# A nanobody against barstar

The target is barstar (barnase inhibitor) from Bacteroidales: MKTGEFYFIDNISEIESENNLYVVKLNNNYTTEEELLNEYYLLLQLPLYFGFNWDALYDCLKDFHWIKQKDIIIYHERLPQLEKNDLRIYLEILHDTVIHWRKYEEHNFNVYFNLKDYSTAQQVIG

The starting nanobody, numbered sequentially along its chain, is: QVQLQESGGGLVQAGGSLRLSCAASGRTDDITVEGWFRQAPGKEREFVAAVFVNDGRTYNADSVKGRFTISRDNAKNTVSLQMNSLKPEDTAVYYCAAVTTDRRSNIIEAYWGQGTQVTVSS

The predicted pose of the binder on its target:
């Protein structure tokens, strides 16, 4: 299922696998910006000088020059349990990153959420 | 699924040394990167060091360069952090982390240990 710029699926196996695919699974409930950003740092091999804030995350997601795979997918097992304003900022960053990569050929970038979180995600984006 | 267990933490005098170990169990064949993070009271968790399983490349944070050495024993699925010339500012809970890459699906996941306390006294 696709709604707006995001996909909502029951199971990560619904994501089709290709030889040139980089799929990041965020599989824990994150309650702080710090927890989520540390996960991104590890999973996306972000630069050592990464600033650990939302602006720094957005800059890195628009770059990806260190990732070889053309297709980059972020899958959320569950929606992060951030404070509502932080969750809105996070979802806006992801949305803008999806739109950003439509303009460039180096990567395809797509974001997936679990169907269990569809209603909550829609309320935040609203 | 991967479980990580840290050991080797404790109390040490400034200038001293400790060796941390992290044992991995479960689907360990999928591990592609292992590393250490630390978190001091009231501060953000920060990267310390990482090692790539395939080729043994390592990365260290600037704050620990020359003092800490990460190494991996592939046969035992154990990663170690040798910490020398310890300073009071190295006091933190040290967390082991692992990244897995599923060969069939290419899904990348992170796993974390529960942490081990390192205290460096003056």
């Amino acid at each position: 299922m696709k709604t707006g710029e995001f996909y909502f699926i029951d199971n990560i196996s619904e994501i089709e696998s290709e030889n040139n695919l980089y799929v990041v699974k965020l599989n824990n409930n994150y309650t702080t910006e710090e927890e989520l950003l540390n996960e991104y740092y590890l999973l996306l091999q972000l630069p050592l000088y990464f600033g650990f804030n939302w602006d720094a995350l957005y800059d890195c997601l628009k770059d990806f020059h260190w990732i070889k795979q053309k297709d980059i997918i972020i899958y959320h097992e569950r929606l992060p349990q951030l404070e509502k304003n932080d969750l809105r900022i996070y979802l806006e960053i992801l949305h803008d990153t999806v739109i950003h990569w439509r303009k460039y050929e180096e990567h395809n970038f797509n974001v997936y959420f679990n169907l269990k979180d569809y209603s909550t995600a829609q309320q935040v984006i609203g | 699924q991967v479980q990580l267990q840290e050991s080797g933490g404790g109390l040490v005098q400034a200038g001293g040394s400790l060796r941390l170990s992290c044992a991995a169990s479960g689907r360990t064949d999928d591990i592609t990167v292992e590393g250490w993070f630390r978190q001091a009271p009231g501060k953000e968790r920060e990267f310390v060091a990482a090692v790539f399983v395939n080729d043994g490349r390592t990365y260290n944070a600037d704050s620990v360069k020359g003092r800490f050495t990460i190494s991996r024993d592939n046969a035992k699925n154990t990663v170690s952090l040798q910490m020398n010339s310890l300073k009071p500012e190295d006091t933190a809970v040290y967390y082991c982390a692992a990244v897995t890459t599923d060969r069939r699906s290419n899904i990348i996941e992170a796993y974390w240990g529960q942490g081990t306390q390192v205290t460096v006294s003056s």

All structures and outcomes here are computed predictions, with no experimental check.

## CDR3 and the target's strand

The predicted effect of Glu109Gly on binding, judged against the starting design, is a reduction. In the binder's CDR3, Glu109 packs against target Lys25, forms a salt bridge with it and hydrogen-bonds to target Asn27. Glycine has no side chain for this and makes the backbone more flexible, which may be why the mutant cannot be placed reliably.

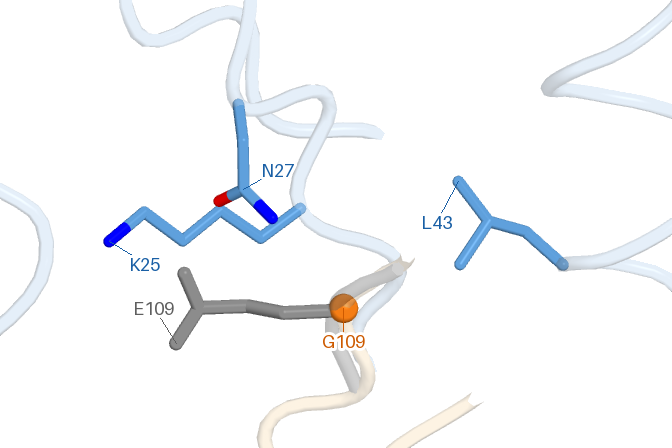
Glu109Gly near target Lys25, Asn27 and Leu43, with the old side chain gray, the new one orange and target residues blue. Only one of the repeated predictions is pictured each time, with dashes for its possible hydrogen bonds; a bond that most other predictions lack is treated as absent in the text.

With Phe52Glu/Ile108Arg, the starting design is predicted to be outperformed by a wide margin. Binder Arg108 keeps isoleucine's packing on target Tyr22 and backbone pairing with Val23 and Lys25. Its long, polar-tipped side chain also hydrogen-bonds to target Tyr22 and the Leu43 backbone, and packs on Gln45. In CDR2, Glu52 only grazes target Gln45, as phenylalanine did. The contacts point toward arginine, but neither mutation is tested alone. This mutant becomes the current lead.

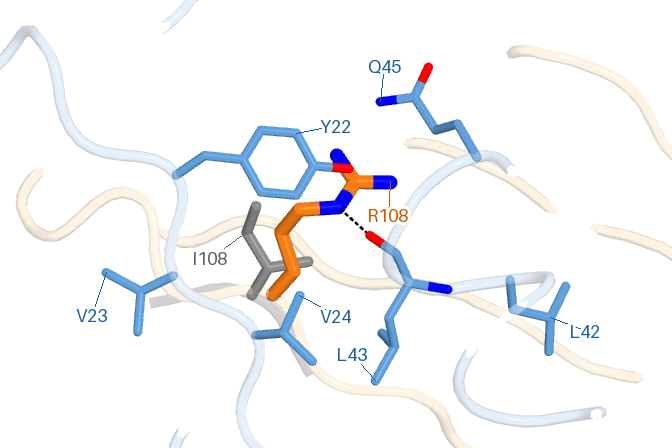
Ile108Arg beside target Tyr22, Leu43 and Gln45.

In silico, Asn106Lys/Ile107Met/Arg108Trp should lower affinity sharply. In the current lead, these binder residues lie along target Leu21 to Lys25, with Ile107 packed against target Ile12, Val23 and Lys25. The mutant has no dependable pose. Losing a β-branched, strand-favoring isoleucine and replacing arginine with a bulky ring could both contribute.

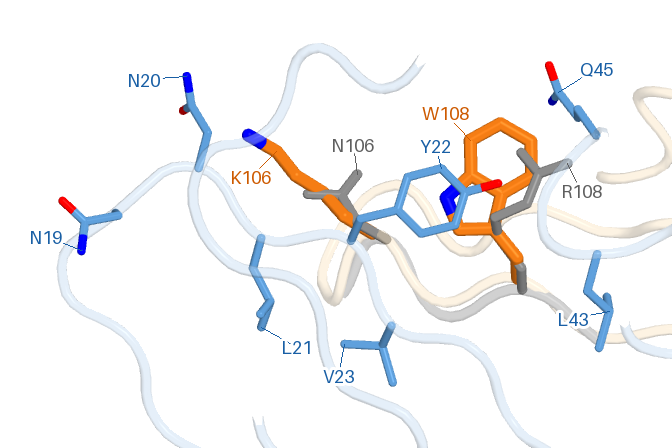
Arg108Trp and Asn106Lys near target Leu21, Tyr22, Val23 and Gln45.

Arg108Gln/Glu109Arg leaves the binder's predicted hold much looser than the current lead's. Glutamine has less reach than arginine, and binder position 109 now brings a positive charge to where glutamate paired with target Lys25. Repulsion is plausible, though the model settles on no pose in which to check it.

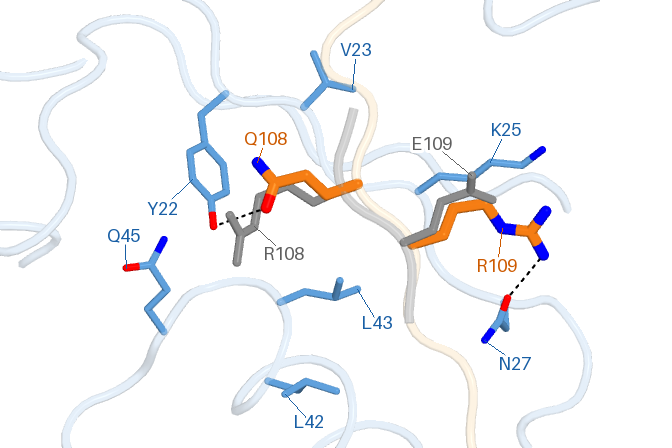
Arg108Gln and Glu109Arg near target Tyr22, Lys25 and Asn27.

## The helical face and the surrounding loops

The Ala110Val mutant, modelled with the target, looks like a stronger binder than the current lead. Alanine at this CDR3 position packs on target Glu39 and Leu43; valine keeps both and reaches Leu42, probably filling the hydrophobic space more fully. Binder Arg45 gains a backbone hydrogen bond to target Asn38, while Val99 loses its packing on target Leu43 and Trp112 on target Asn38. Val110 is carried forward.

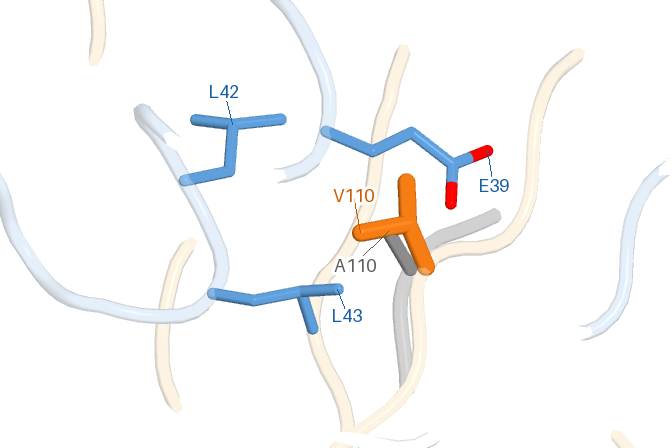
Ala110Val against target Glu39, Leu42 and Leu43.

Carrying Val33Arg/Tyr59Phe/Asn106Tyr, the modelled complex appears more stable than the current lead. In CDR1, Val33 hardly reaches target Leu42, whereas Arg33 hydrogen-bonds to the backbone of target Tyr41 and Leu42, a natural role for arginine near a helix end. Binder Glu52 gains a hydrogen bond to target Gln45. Binder Tyr106 gives up asparagine's bond to the target Leu21 backbone and only skims the surface, and position 59 makes no lasting contact either way. Arg33 is the likeliest contributor, though not isolated, and all three mutations enter the current lead.

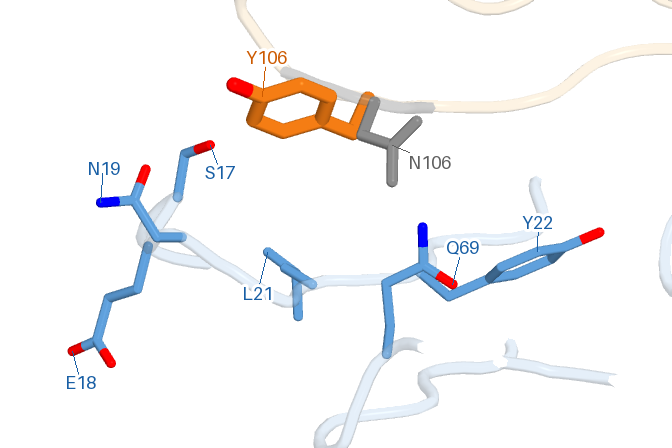
Asn106Tyr near target Glu18, Asn19 and Leu21.

## Binder position 106 and its surroundings

For Arg57Thr/Tyr106Pro, the computed effect is weaker binding than the current lead's. In CDR2, Thr57 packs on target Leu48, where arginine had no steady partner. Binder Pro106 packs on target Leu21 and Val23 and pairs with the Val23 backbone. However, binder Arg33 shifts its hydrogen bonding from target Leu42 to the Gln45 and Leu46 backbone, and Trp112 comes off target Leu42. These shifts may offset the new packing.

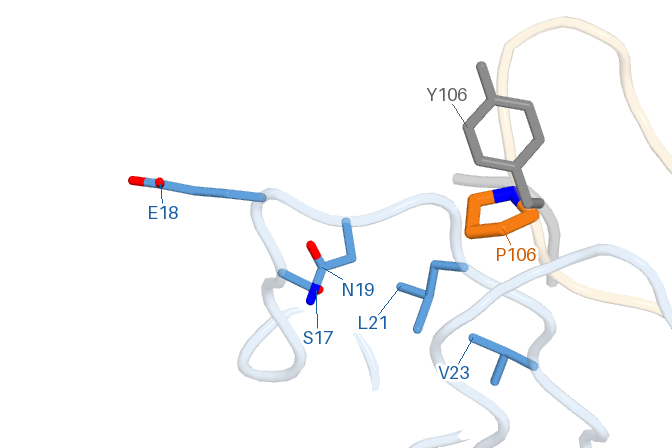
Tyr106Pro beside target Leu21 and Val23.

Against Ala97Ile/Tyr106Asp, the current lead is expected to remain the better binder. Both new CDR3 residues make closer contact, Ile97 with target Leu42 and Asp106 with target Leu21 and the Val23 backbone. But hydrogen bonds from binder Arg33, Arg45 and Glu52 to target Tyr41, Asn38 and Gln45, respectively, disappear. The larger isoleucine may nudge the helical face out of position.

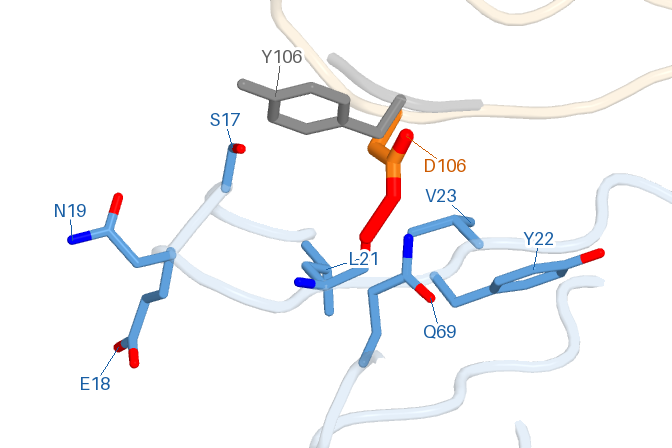
Tyr106Asp near target Glu18, Leu21 and Val23.

Thr28Gly/Tyr106Pro should, by the model, lower affinity relative to the current lead. Position 28 in CDR1 has no steady contact before or after. Binder Pro106 again settles on target Leu21 and Val23, while Arg33 trades its bond to target Leu42 for one to Leu46. Binder Glu109 loses its salt bridge to target Lys25, and Trp112 its packing on target Leu42, which could account for the drop.

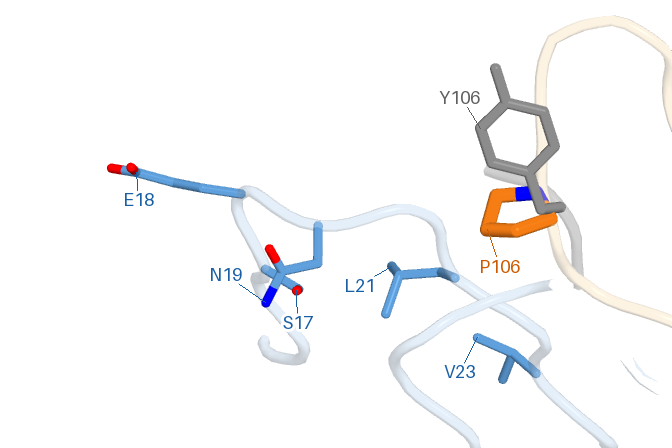
Tyr106Pro with target Asn19, Leu21 and Val23.

Asp55Ser/Phe59Tyr/Tyr106Pro makes the predicted grip far looser than the current lead's. In CDR2, position 55 stays clear of the target and Tyr59 picks up packing on target Leu48. Binder Pro106 sits as before, and Glu52 loses its hydrogen bond to target Gln45. These modest changes do not explain so large a fall.

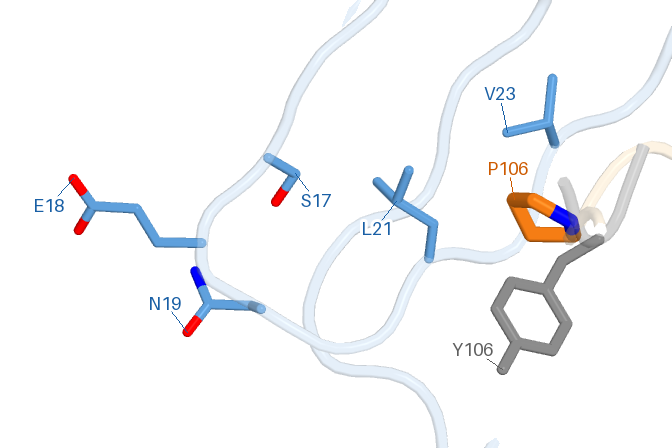
Tyr106Pro near target Glu18, Leu21 and Val23.

Modelled in complex, Phe59Tyr/Ser105Thr/Tyr106Pro seems a weaker binder than the current lead. Binder Tyr59 packs on target Leu48 and Tyr49, and Pro106 on target Leu21, but Thr105 loses serine's light touch on target Ser17 and Val23. Binder Arg33 rearranges again, and Glu109 lets go of target Asn27. The added packing apparently does not compensate.

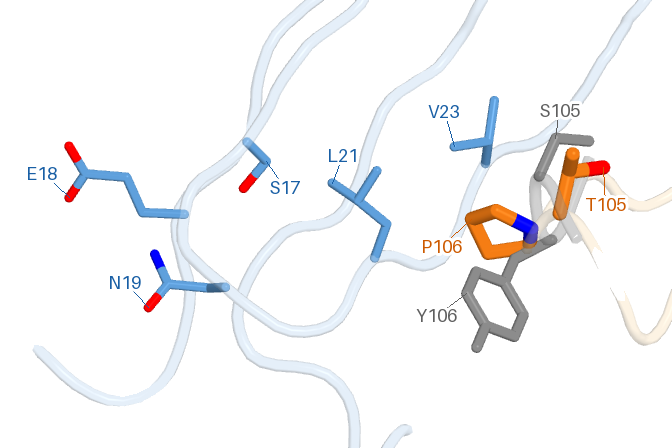
Tyr106Pro and Ser105Thr near target Ser17, Leu21 and Val23.

With Asn54Glu/Asp55Ser/Phe59Tyr, the predicted complex appears about as stable as the current lead. Binder positions 54 and 55 have no steady target contact in either form, and Tyr59 merely brushes target Leu48. This stretch of CDR2 seems peripheral. The result also suggests that Asp55Ser and Phe59Tyr alone do not account for the previous large fall.

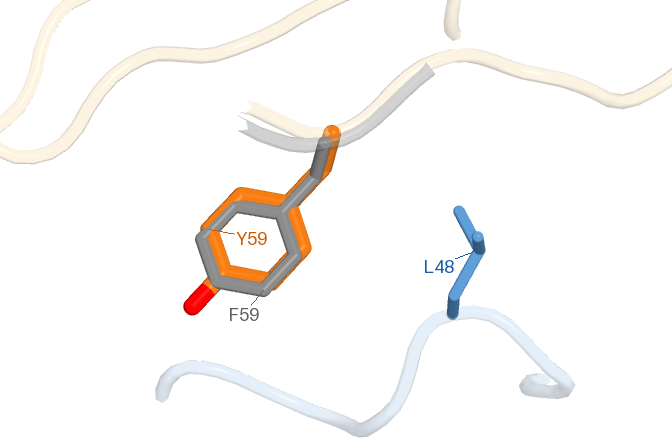
Phe59Tyr beside target Leu48.

## The CDR3 strand and the edges of the interface

The predicted effect of Ile107Leu/Arg108Gly, against the current lead, is a large loss of binding. Binder Leu107 keeps target Val23 but loses isoleucine's packing on Ile12 and Lys25. In the current lead, Arg108's side chain just packs on target Tyr22, and glycine removes that too. Binder Glu109 also stops packing on target Lys25. Backbone pairing with target Val23 and Lys25 survives, so it seems insufficient without side chains that fit around it.

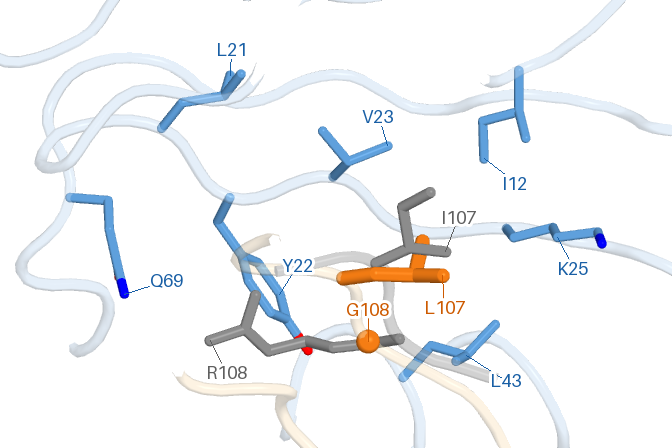
Arg108Gly and Ile107Leu near target Ile12, Tyr22, Val23 and Lys25.

With Phe59Tyr alone, the current lead is predicted to be roughly matched. Restoring the hydroxyl brings only a glancing contact with target Leu48. Either ring seems acceptable, so Tyr59Phe probably contributed little when it entered the lead.

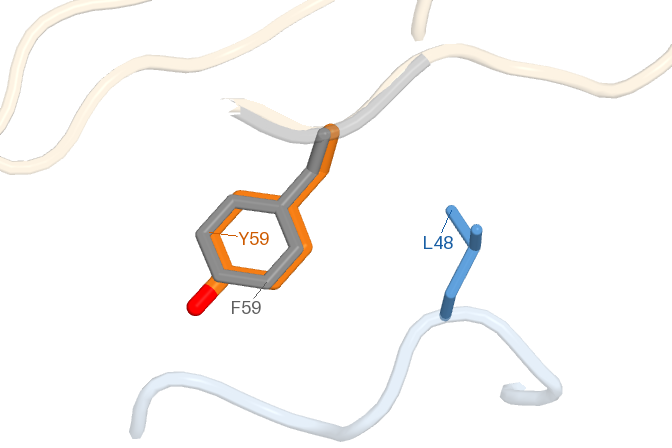
Phe59Tyr near target Leu48.

In silico, Phe59Tyr/Asp102Pro/Tyr106Pro should leave affinity about level with the current lead's. Binder Tyr59 packs on target Leu48 and Tyr49, Pro106 packs on target Leu21 and Val23, and Thr32 gains a hydrogen bond to target Gln45. Binder Arg33 and Glu109 lose their bonds to target Leu42 and Asn27, respectively. Position 102 has no steady contact either way, so any help from proline there may come through stiffening CDR3. The lead is unchanged.

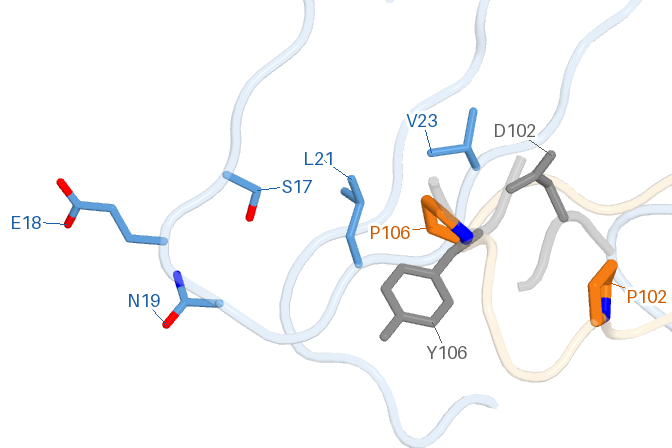
Tyr106Pro and Asp102Pro, with target Ser17, Leu21 and Val23.

Tyr106Gly/Ile107Lys/Arg108Asn leaves the modelled hold much looser than the current lead's. Binder Gly106 and Asn108 bond to the target Val23 backbone, and Asn108 still packs on target Tyr22, but its pairing with Lys25 is gone. Binder Lys107 scarcely meets target Val23, and Glu109 loses its packing and salt bridge with target Lys25. A charged side chain probably suits the patch around target Ile12 and Val23 poorly.

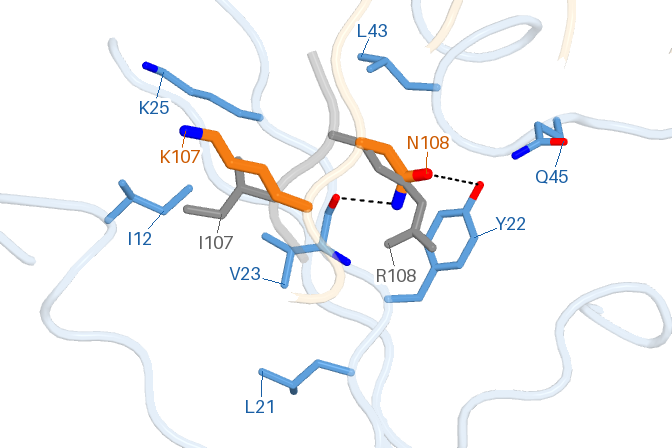
Arg108Asn and Ile107Lys near target Ile12, Tyr22, Val23 and Lys25.

The Ser105Thr/Tyr106Pro mutant, as modelled, seems to bind more weakly than the current lead. Binder Thr105 loses serine's faint contacts, while Pro106 packs on target Leu21 and pairs with Val23. Binder Arg33 swaps its bond to target Leu42 for one to Gln45, and Glu109's salt bridge to target Lys25 breaks. Closer contact at position 106 again appears to come at a cost elsewhere, although proline is never tested alone.

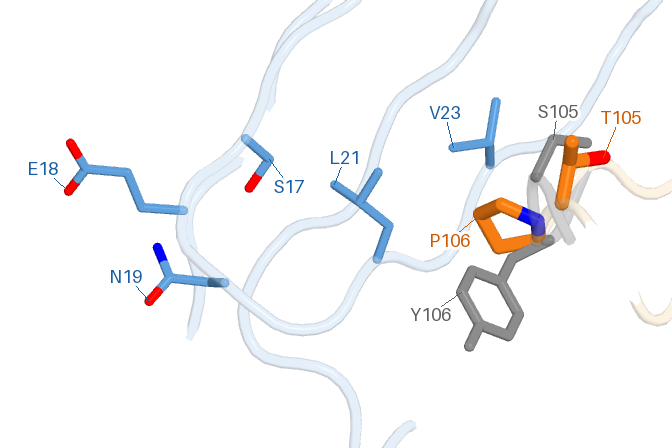
Tyr106Pro and Ser105Thr beside target Ser17, Leu21 and Val23.

## What the target wants

The best design overall carries Val33Arg/Phe52Glu/Tyr59Phe/Asn106Tyr/Ile108Arg/Ala110Val. It has a confidently modelled interface and is predicted to bind far better than the start: QVQLQESGGGLVQAGGSLRLSCAASGRTDDITREGWFRQAPGKEREFVAAVEVNDGRTFNADSVKGRFTISRDNAKNTVSLQMNSLKPEDTAVYYCAAVTTDRRSYIREVYWGQGTQVTVSS

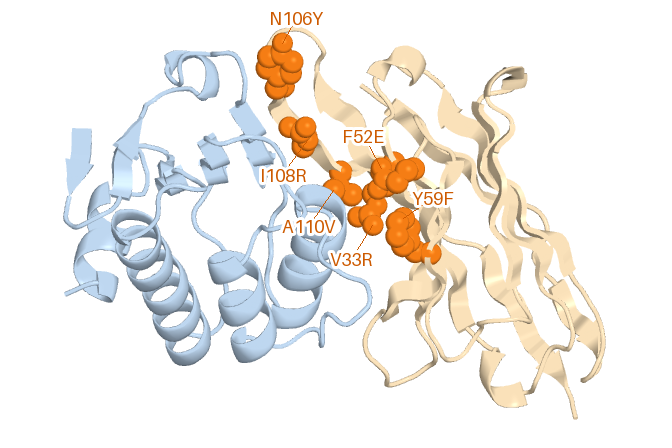
The final complex, with the target pale blue, the binder pale orange and side chains that differ from the start as orange spheres.

The predictions favor a CDR3 that pairs backbone to backbone with target Val23 and Lys25, supported by well-fitted side chains. That means isoleucine at binder 107 against target Ile12 and Val23, arginine at 108 across target Tyr22, and glutamate at 109 for target Lys25 and Asn27. Mutations at 107 and 108 only come in combinations, so their separate shares are uncertain.

On the helical face, the predictions favor hydrophobic cover for target Tyr41, Leu42 and Leu43. Valine outdoes alanine at binder 110, alongside the unmutated Phe37, Phe47, Val99 and Trp112. Polar partners complete the rim: binder Arg33 for the target Tyr41 and Leu42 backbone, and Glu52 for target Gln45. Binder positions 54, 55 and 59 seem tolerant of the substitutions tried.

The changes to avoid, by these predictions, are removing or reversing the charge at binder 109 and replacing Ile107 and Arg108. Extra contact at binder 97 or 106 brings no predicted gain in the combinations tried, and it comes with the loss of established hydrogen bonds elsewhere.